# Fitting a nanobody to a DUF1499 protein

The target is a DUF1499 domain-containing protein from Synechococcales, a group of cyanobacteria. Its binding site spans a largely hydrophobic helix face and neighbouring strands, with several glutamates among them.

Target sequence: MLLALVFTAPGAARASLLHLEGAPPPDLGLHQEHISPCPSPAHCAREDWSVTNPAAALEKLLPAVLALEGIEIVETGSGYIHATATSRIFGFVDDLELHAAAADGVIEARSLSRVGDSDLGVNGRRLATLRRALEAA

Starting nanobody: DVQLVESGGGLVQPGGSLRLSCAASESIFNIPLMAWYRQGPGEQRELVAVILDDGRTVYADSVKGRFTISRDNAKNMVYLLMSNLRPEDTAVYYCNRGNRRPWGQGTQVTVSS

Folding the sequences together gives this model.
Amino acid sequence: MLLALVFTAPGAARASLLHLEGAPPPDLGLHQEHISPCPSPAHCAREDWSVTNPAAALEKLLPAVLALEGIEIVETGSGYIHATATSRIFGFVDDLELHAAAADGVIEARSLSRVGDSDLGVNGRRLATLRRALEAA
Amino acid sequence: DVQLVESGGGLVQPGGSLRLSCAASESIFNIPLMAWYRQGPGEQRELVAVILDDGRTVYADSVKGRFTISRDNAKNMVYLLMSNLRPEDTAVYYCNRGNRRPWGQGTQVTVSS
């Protein structure tokens, strides 16, 4: 009976979203003061960008992050930004993470797709866009 | 799912002032970032101002010193105070939690002599 309420119970339209959107990766956030490595290169990109003042550079990068299509900021603070990027047509969700690793003189960046076997280069291109914005600043 | 409704636009002469409002359908206390964008005729939507939940702000160079973003978490409101308006500030203004659909209808600001 409960299973038959509508396959669209509070979560059914949400199940349709879960089919396209996926669940947040379990490795989001800082672990031992670093962003996690890519679990697979097929649908993830990760780069370290050398900068003189990582905290200041991350703040200056924020407008470029907000210029990316489909961005919603999920978390900020302690030199860390987590955002989601949602594709316009299919609603696929990628997780973008940026961290000002001051001790290492870098901004760490990762862009990871929640679902799919391949990102068709989307995550790498997203990081390249942000890296170019950082270099132009 | 927070719904955002923009208001406060209008027709104003150059050098005038307006205050835009962004009303949220629920608490904005836990929303890390709120932003104002604008889109002129035939233009792409561009970032105007950002306010973080800790009160830090970022402005586009074109509006620095003239515009002030603020948030009132108790009223679930975000404001954009615009001063010394110029014809190039003419646009539809939108608020957003990032750069993501859905967008509100926006509020039209027209600066004309």

Numbering runs sequentially along each chain, not by an antibody scheme. Every structure and outcome here is computed, with binding judged from the predicted interface rather than measured. Each step edits the incumbent, the best design so far.

## CDR1 and CDR3, where helix meets strand

The binder's Pro32 rests on target Ile73 and Val74, while its Asn99 hydrogen-bonds to the target backbone at Leu66, Ala67, Leu68, Gly70 and Ile71. Is changing proline 32 to leucine and asparagine 99 to valine favourable for binding?

It is predicted to be strongly unfavourable, and the nanobody can no longer be placed reliably. Valine cannot make asparagine's side-chain hydrogen bonds, but either edit could be responsible.

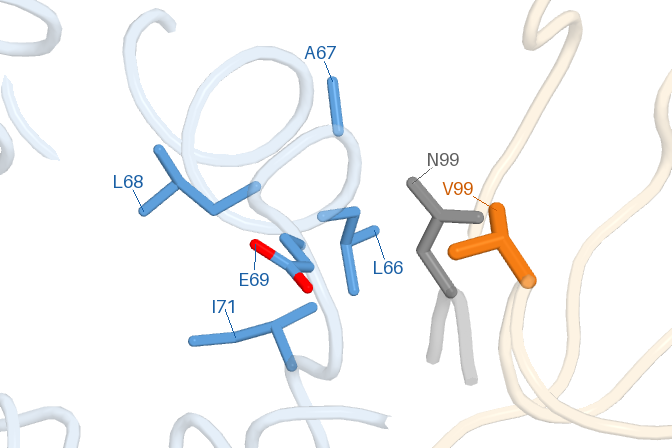
Asparagine 99 to valine, with the old side chain gray, the new one orange, and target Leu66 to Glu69 and Ile71 blue. Throughout, dashed lines are the polar contacts of just the one model drawn; only those that persist from model to model count as bonds in the text.

The binder's Leu33 lies against target Leu62, Leu66 and Ile73, and its Gly98 grazes target Leu66, Ile71 and Glu72. If it carried leucine 33 to isoleucine and glycine 98 to arginine, would binding get stronger?

No, it is expected to weaken greatly, with no dependable binding geometry. Arginine may be too large for glycine's place, though the edits are not separated.

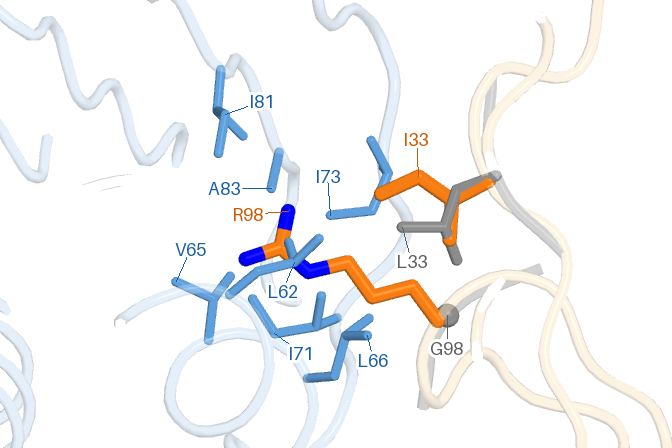
Leucine 33 to isoleucine and glycine 98 to arginine, overlaid on the incumbent's pose near target Leu62, Leu66, Ile71 and Ile73.

Beside the backbone-binding Asn99, the binder's Arg100 touches target Gly70 and forms a salt bridge with Glu72. What follows from changing asparagine 99 to methionine and arginine 100 to tyrosine?

Much weaker engagement is predicted, and the new contacts are uncertain. Giving up hydrogen bonds and a charge pair together may cost too much.

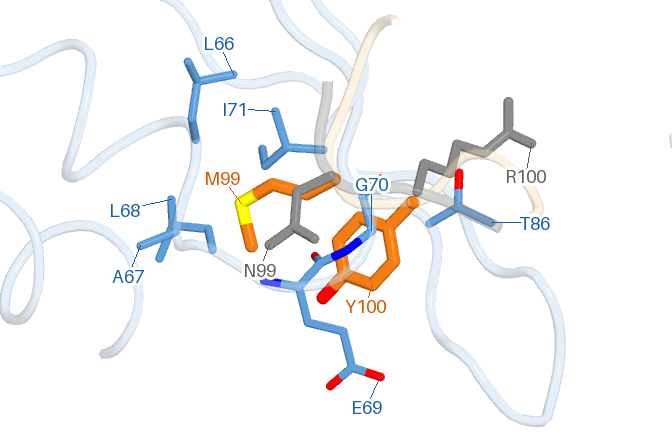
Asparagine 99 to methionine and arginine 100 to tyrosine, overlaid on the incumbent's pose beside target Leu66 to Ile71 and Thr86.

## The edge of CDR2

The binder's Thr57 has no lasting contact with the target. Does threonine 57 to arginine damage the interface?

No, predicted binding holds. Arginine finds no steady partner either, which probably explains the indifference. The starting design remains the incumbent.

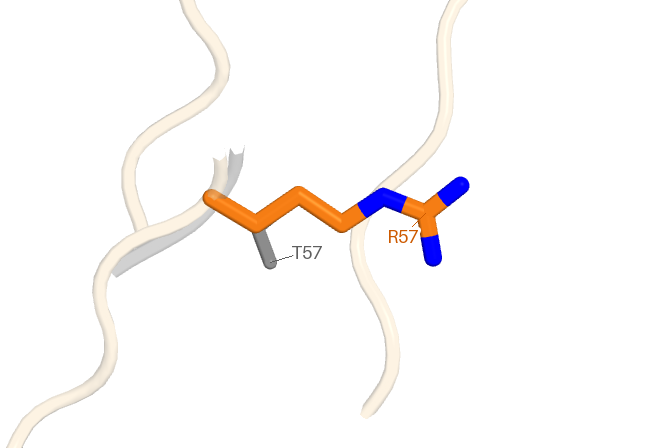
Threonine 57 to arginine, with no target residue near enough to draw.

## Around the CDR3 turn

The binder's Asn99 follows the target backbone, and its Arg100 pairs with target Glu72. Does a variant with asparagine 99 to valine and arginine 100 to leucine bind more tightly?

No, modelled binding is far weaker, without a trustworthy pose. As before, two polar side chains are lost beside a polar stretch of target, and their shares of the cost are unknown.

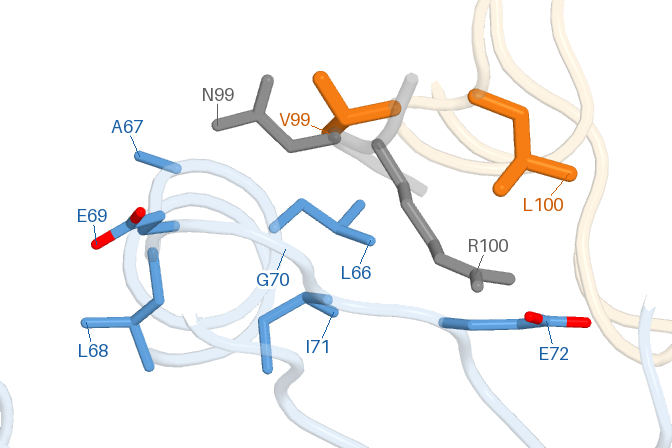
Asparagine 99 to valine and arginine 100 to leucine, beside target Leu66 to Glu72.

The binder's Gly98 only brushes target Leu66, Ile71 and Glu72. With glycine 98 to valine alone, is binding tightened or loosened?

Greatly loosened, according to the prediction, and no convincing complex forms. A side chain that branches next to the backbone may crowd this spot or distort the turn.

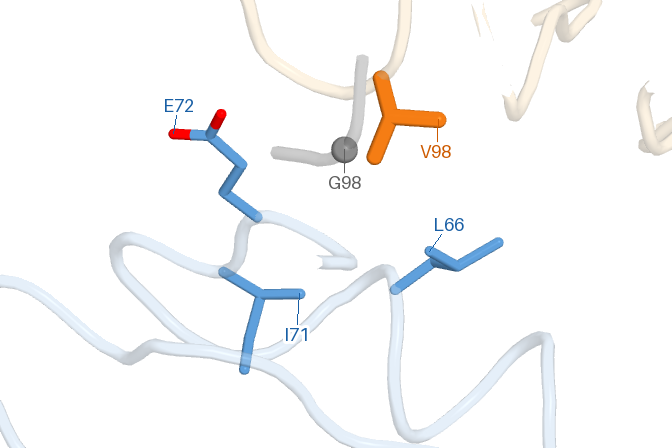
Glycine 98 to valine, near target Leu66, Ile71 and Glu72.

At that same light contact, is glycine 98 to isoleucine favourable or unfavourable?

Strongly unfavourable in the model, again with no reliable placement. Isoleucine branches where valine does, which supports the same explanation.

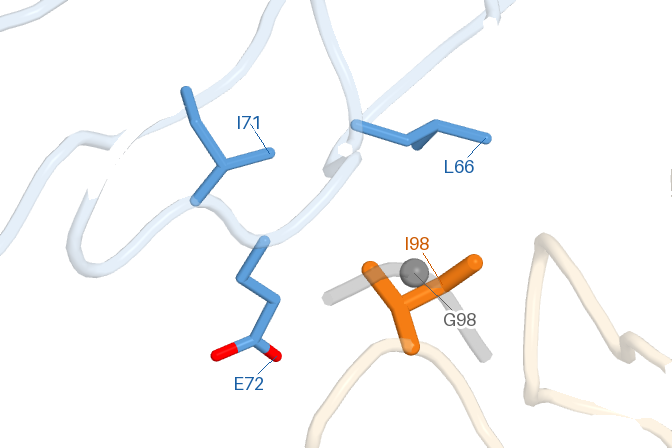
Glycine 98 to isoleucine, near target Leu66, Ile71 and Glu72.

The binder's Leu33 covers target Leu62, Leu66 and Ile73, while its Asn99 bonds to the end of the target helix. Would leucine 33 to valine with asparagine 99 to isoleucine strengthen binding?

No, computed binding weakens sharply and the pose is unresolved. Reduced packing, lost hydrogen bonds or both could be the cause. The starting design stays.

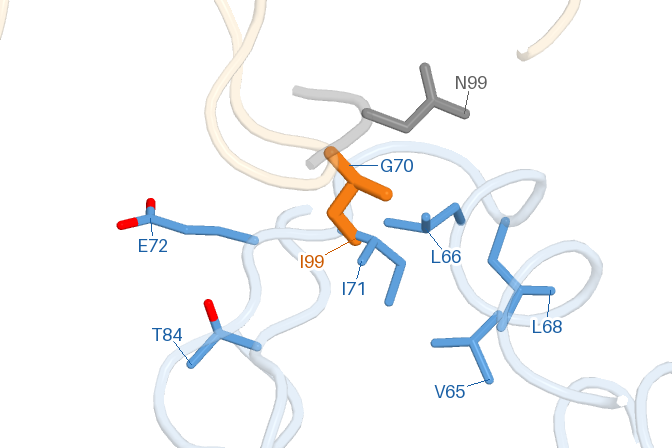
Asparagine 99 to isoleucine, overlaid on the incumbent's pose near target Leu66, Leu68, Gly70 and Ile71.

## CDR2 and CDR3 along the acidic surface

The binder's Asp53 just reaches target Thr76. What does aspartate 53 to asparagine mean for engagement?

Stronger engagement is predicted, and this variant becomes the incumbent. Asn53 also only skims Thr76, so contacts do not explain the gain. Removing a negative charge near a glutamate-rich surface may help.

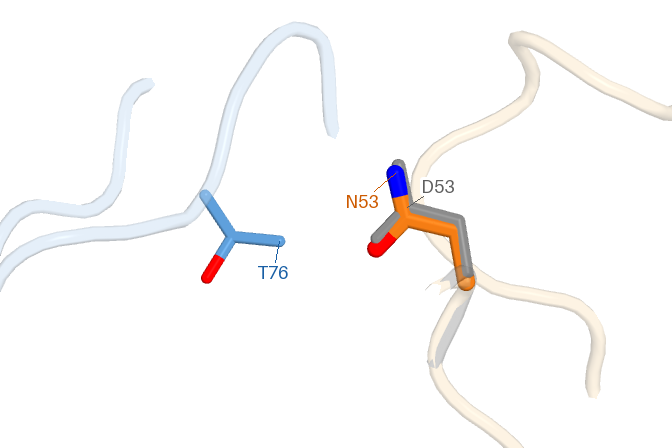
Aspartate 53 to asparagine, beside target Thr76.

The binder's Val58 sits on target Pro63. Its Arg101 touches target Arg88 and hydrogen-bonds to that residue's backbone, despite their like charges. Does valine 58 to isoleucine with arginine 101 to aspartate damage the interface?

Yes, predicted binding suffers, and neither edit is kept. Ile58 shifts to target Glu59 and Leu62, while Asp101 makes no stable contact, so reversing the charge yields no salt bridge. Binder Tyr37 and Val50 also lose their contacts with target Leu66, and binder Arg97 its salt bridge to Glu72. These losses plausibly outweigh the new packing.

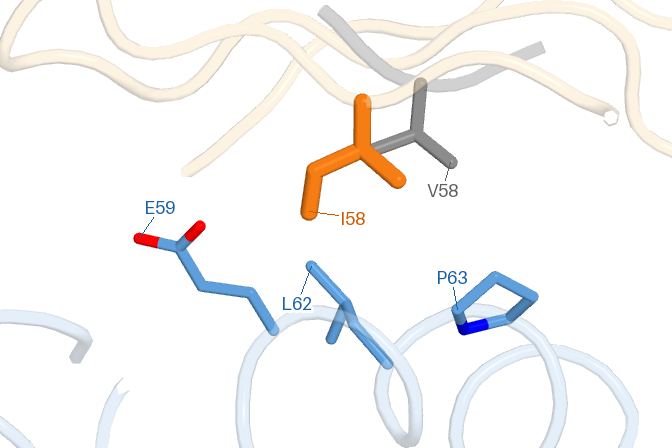
Valine 58 to isoleucine, with target Glu59, Leu62 and Pro63.

The binder's Gly98 still makes only glancing contact with target Leu66, Ile71 and Glu72. Does the glycine 98 to aspartate variant bind more tightly than the incumbent?

No, modelled binding is essentially unchanged, so glycine stays. Asp98 presses against target Glu72 and Ile73 and hydrogen-bonds to the Ile73 backbone, perhaps offsetting contacts lost by binder Leu33, Tyr37 and Val50. The position can evidently accept a side chain, at least a short polar one.

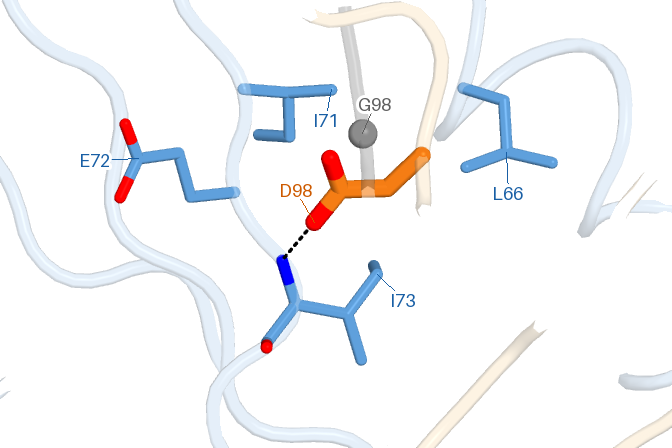
Glycine 98 to aspartate, with target Leu66, Ile71, Glu72 and Ile73.

The binder's Arg97 forms a salt bridge with target Glu72. With arginine 97 to threonine, is binding tightened or loosened?

Seemingly neither, by the prediction, and arginine is retained. Thr97 hydrogen-bonds to the same glutamate, while binder Asn99 rearranges its bonds to the target backbone. A neutral polar partner appears sufficient here.

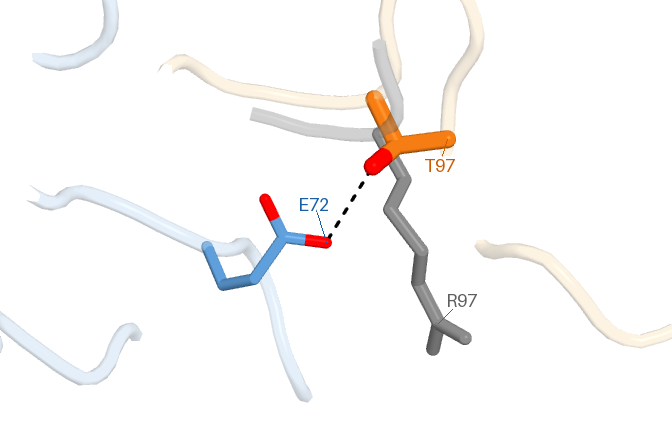
Arginine 97 to threonine, beside target Glu72.

The binder's Arg56 makes a salt bridge with target Glu59, while its Thr57 has no regular partner. Is arginine 56 to threonine with threonine 57 to arginine favourable or unfavourable?

Favourable in the model, and both edits join the incumbent. Thr56 lies against Glu59, and Arg57 stays free. Binder Leu52 gains packing with target Leu62 and Thr76, and binder Val58 with Glu59, although some contacts to target Leu66 and Glu72 go. A shorter residue 56 may let CDR2 settle closer. That would fit the earlier neutral result for Arg57 alone, but Thr56 is never tested by itself.

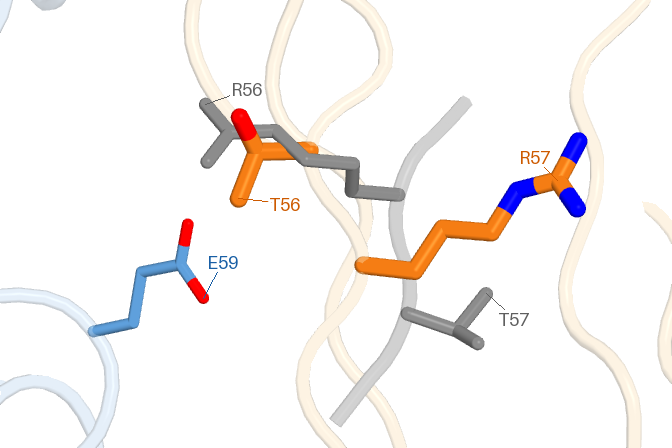
Arginine 56 to threonine and threonine 57 to arginine, near target Glu59.

In this incumbent, the binder's Asn53 hydrogen-bonds to target Thr76. Would changing asparagine 53 to aspartate make binding stronger?

No, it is predicted to become far weaker, so asparagine stays. Asp53 hardly touches Thr76, and binder Leu52, Thr56 and Val58 all lose packing, despite some contacts returning elsewhere. The neutral amide wins in both directions, possibly because it lets CDR2 approach an acidic surface.

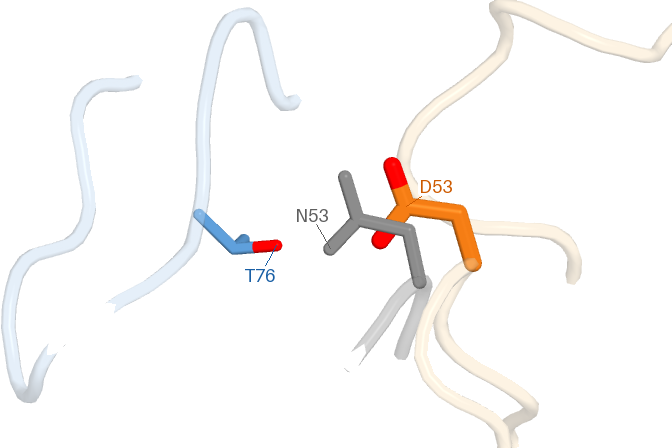
Asparagine 53 to aspartate, beside target Thr76.

## CDR1 and CDR3 against the strand

The binder's Pro32 now lies along target Ile73, Val74 and Glu75, with a backbone hydrogen bond to Thr76. Its Leu33 meets target Leu62 and Leu66. What is the consequence of proline 32 to methionine with leucine 33 to alanine?

Engagement is expected to strengthen, and both edits are carried forward. Met32 contacts target Ile73, Glu75 and Thr76, and Ala33 touches Ile73. Binder Tyr37 and Val50 regain target Leu66, though binder Asn99 loses its bond there. The pair may seat the nanobody better against the helix, but neither edit can be credited alone.

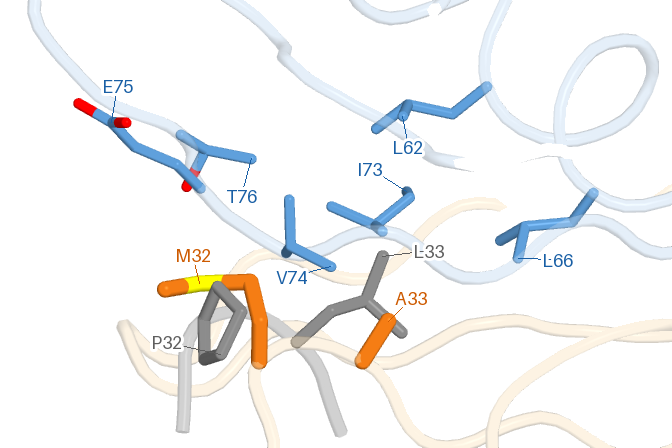
Proline 32 to methionine and leucine 33 to alanine, with target Leu62, Leu66 and Ile73 to Thr76.

The binder's Arg97 pairs with target Glu72, and its Asn99 bonds to the target backbone at Ala67, Leu68, Gly70 and Ile71. Does arginine 97 to lysine with asparagine 99 to phenylalanine harm the interface?

No, computed binding holds about level, and the incumbent stays. Lys97 preserves the salt bridge. Phe99 lies over target Ala67, Leu68 and Glu69 and keeps the main-chain bond to Gly70. Packing may replace the lost hydrogen bonds, so asparagine is not indispensable in this setting.

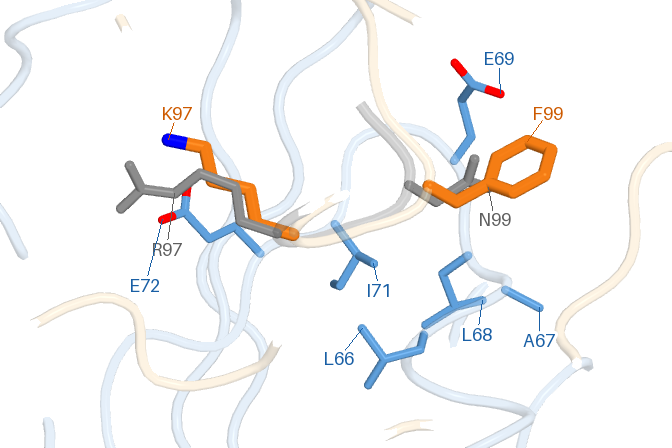
Arginine 97 to lysine and asparagine 99 to phenylalanine, with target Leu66 to Glu69, Ile71 and Glu72.

## The whole interface

The best design carries Met32, Ala33, Asn53, Thr56 and Arg57. It is predicted to bind far better than the starting nanobody, and its interface is modelled with confidence.

Final sequence: DVQLVESGGGLVQPGGSLRLSCAASESIFNIMAMAWYRQGPGEQRELVAVILNDGTRVYADSVKGRFTISRDNAKNMVYLLMSNLRPEDTAVYYCNRGNRRPWGQGTQVTVSS

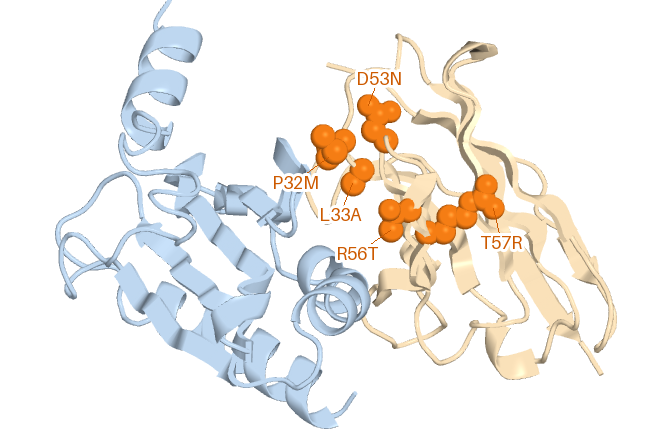
The final complex, with the target pale blue, the binder pale orange and side chains that differ from the start as orange spheres.

The predictions favour a binder that covers the target helix around Pro63 and Leu66 with Tyr37, Leu47, Val50 and Val58, and meets the strand at Ile73 with a flexible Met32 paired with a small Ala33. In CDR2, they favour a neutral amide at 53 and a short Thr56 alongside Arg57, even at the price of a salt bridge.

In CDR3, they favour backbone pairing through residue 99 and polar partners for target Glu72. Arg100 supplies one, and position 97 appears to accept arginine, lysine or threonine. Glycine or aspartate suits 98, and asparagine suits 99, with phenylalanine tolerated in the final background alongside Lys97.

They disfavour aspartate at 53, valine or isoleucine at 98, and hydrophobic replacements at 99 and 100 together. Arginine at 98, branched residues at 99 and the Ile58 and Asp101 pair also merit caution, although that evidence comes only from combined edits.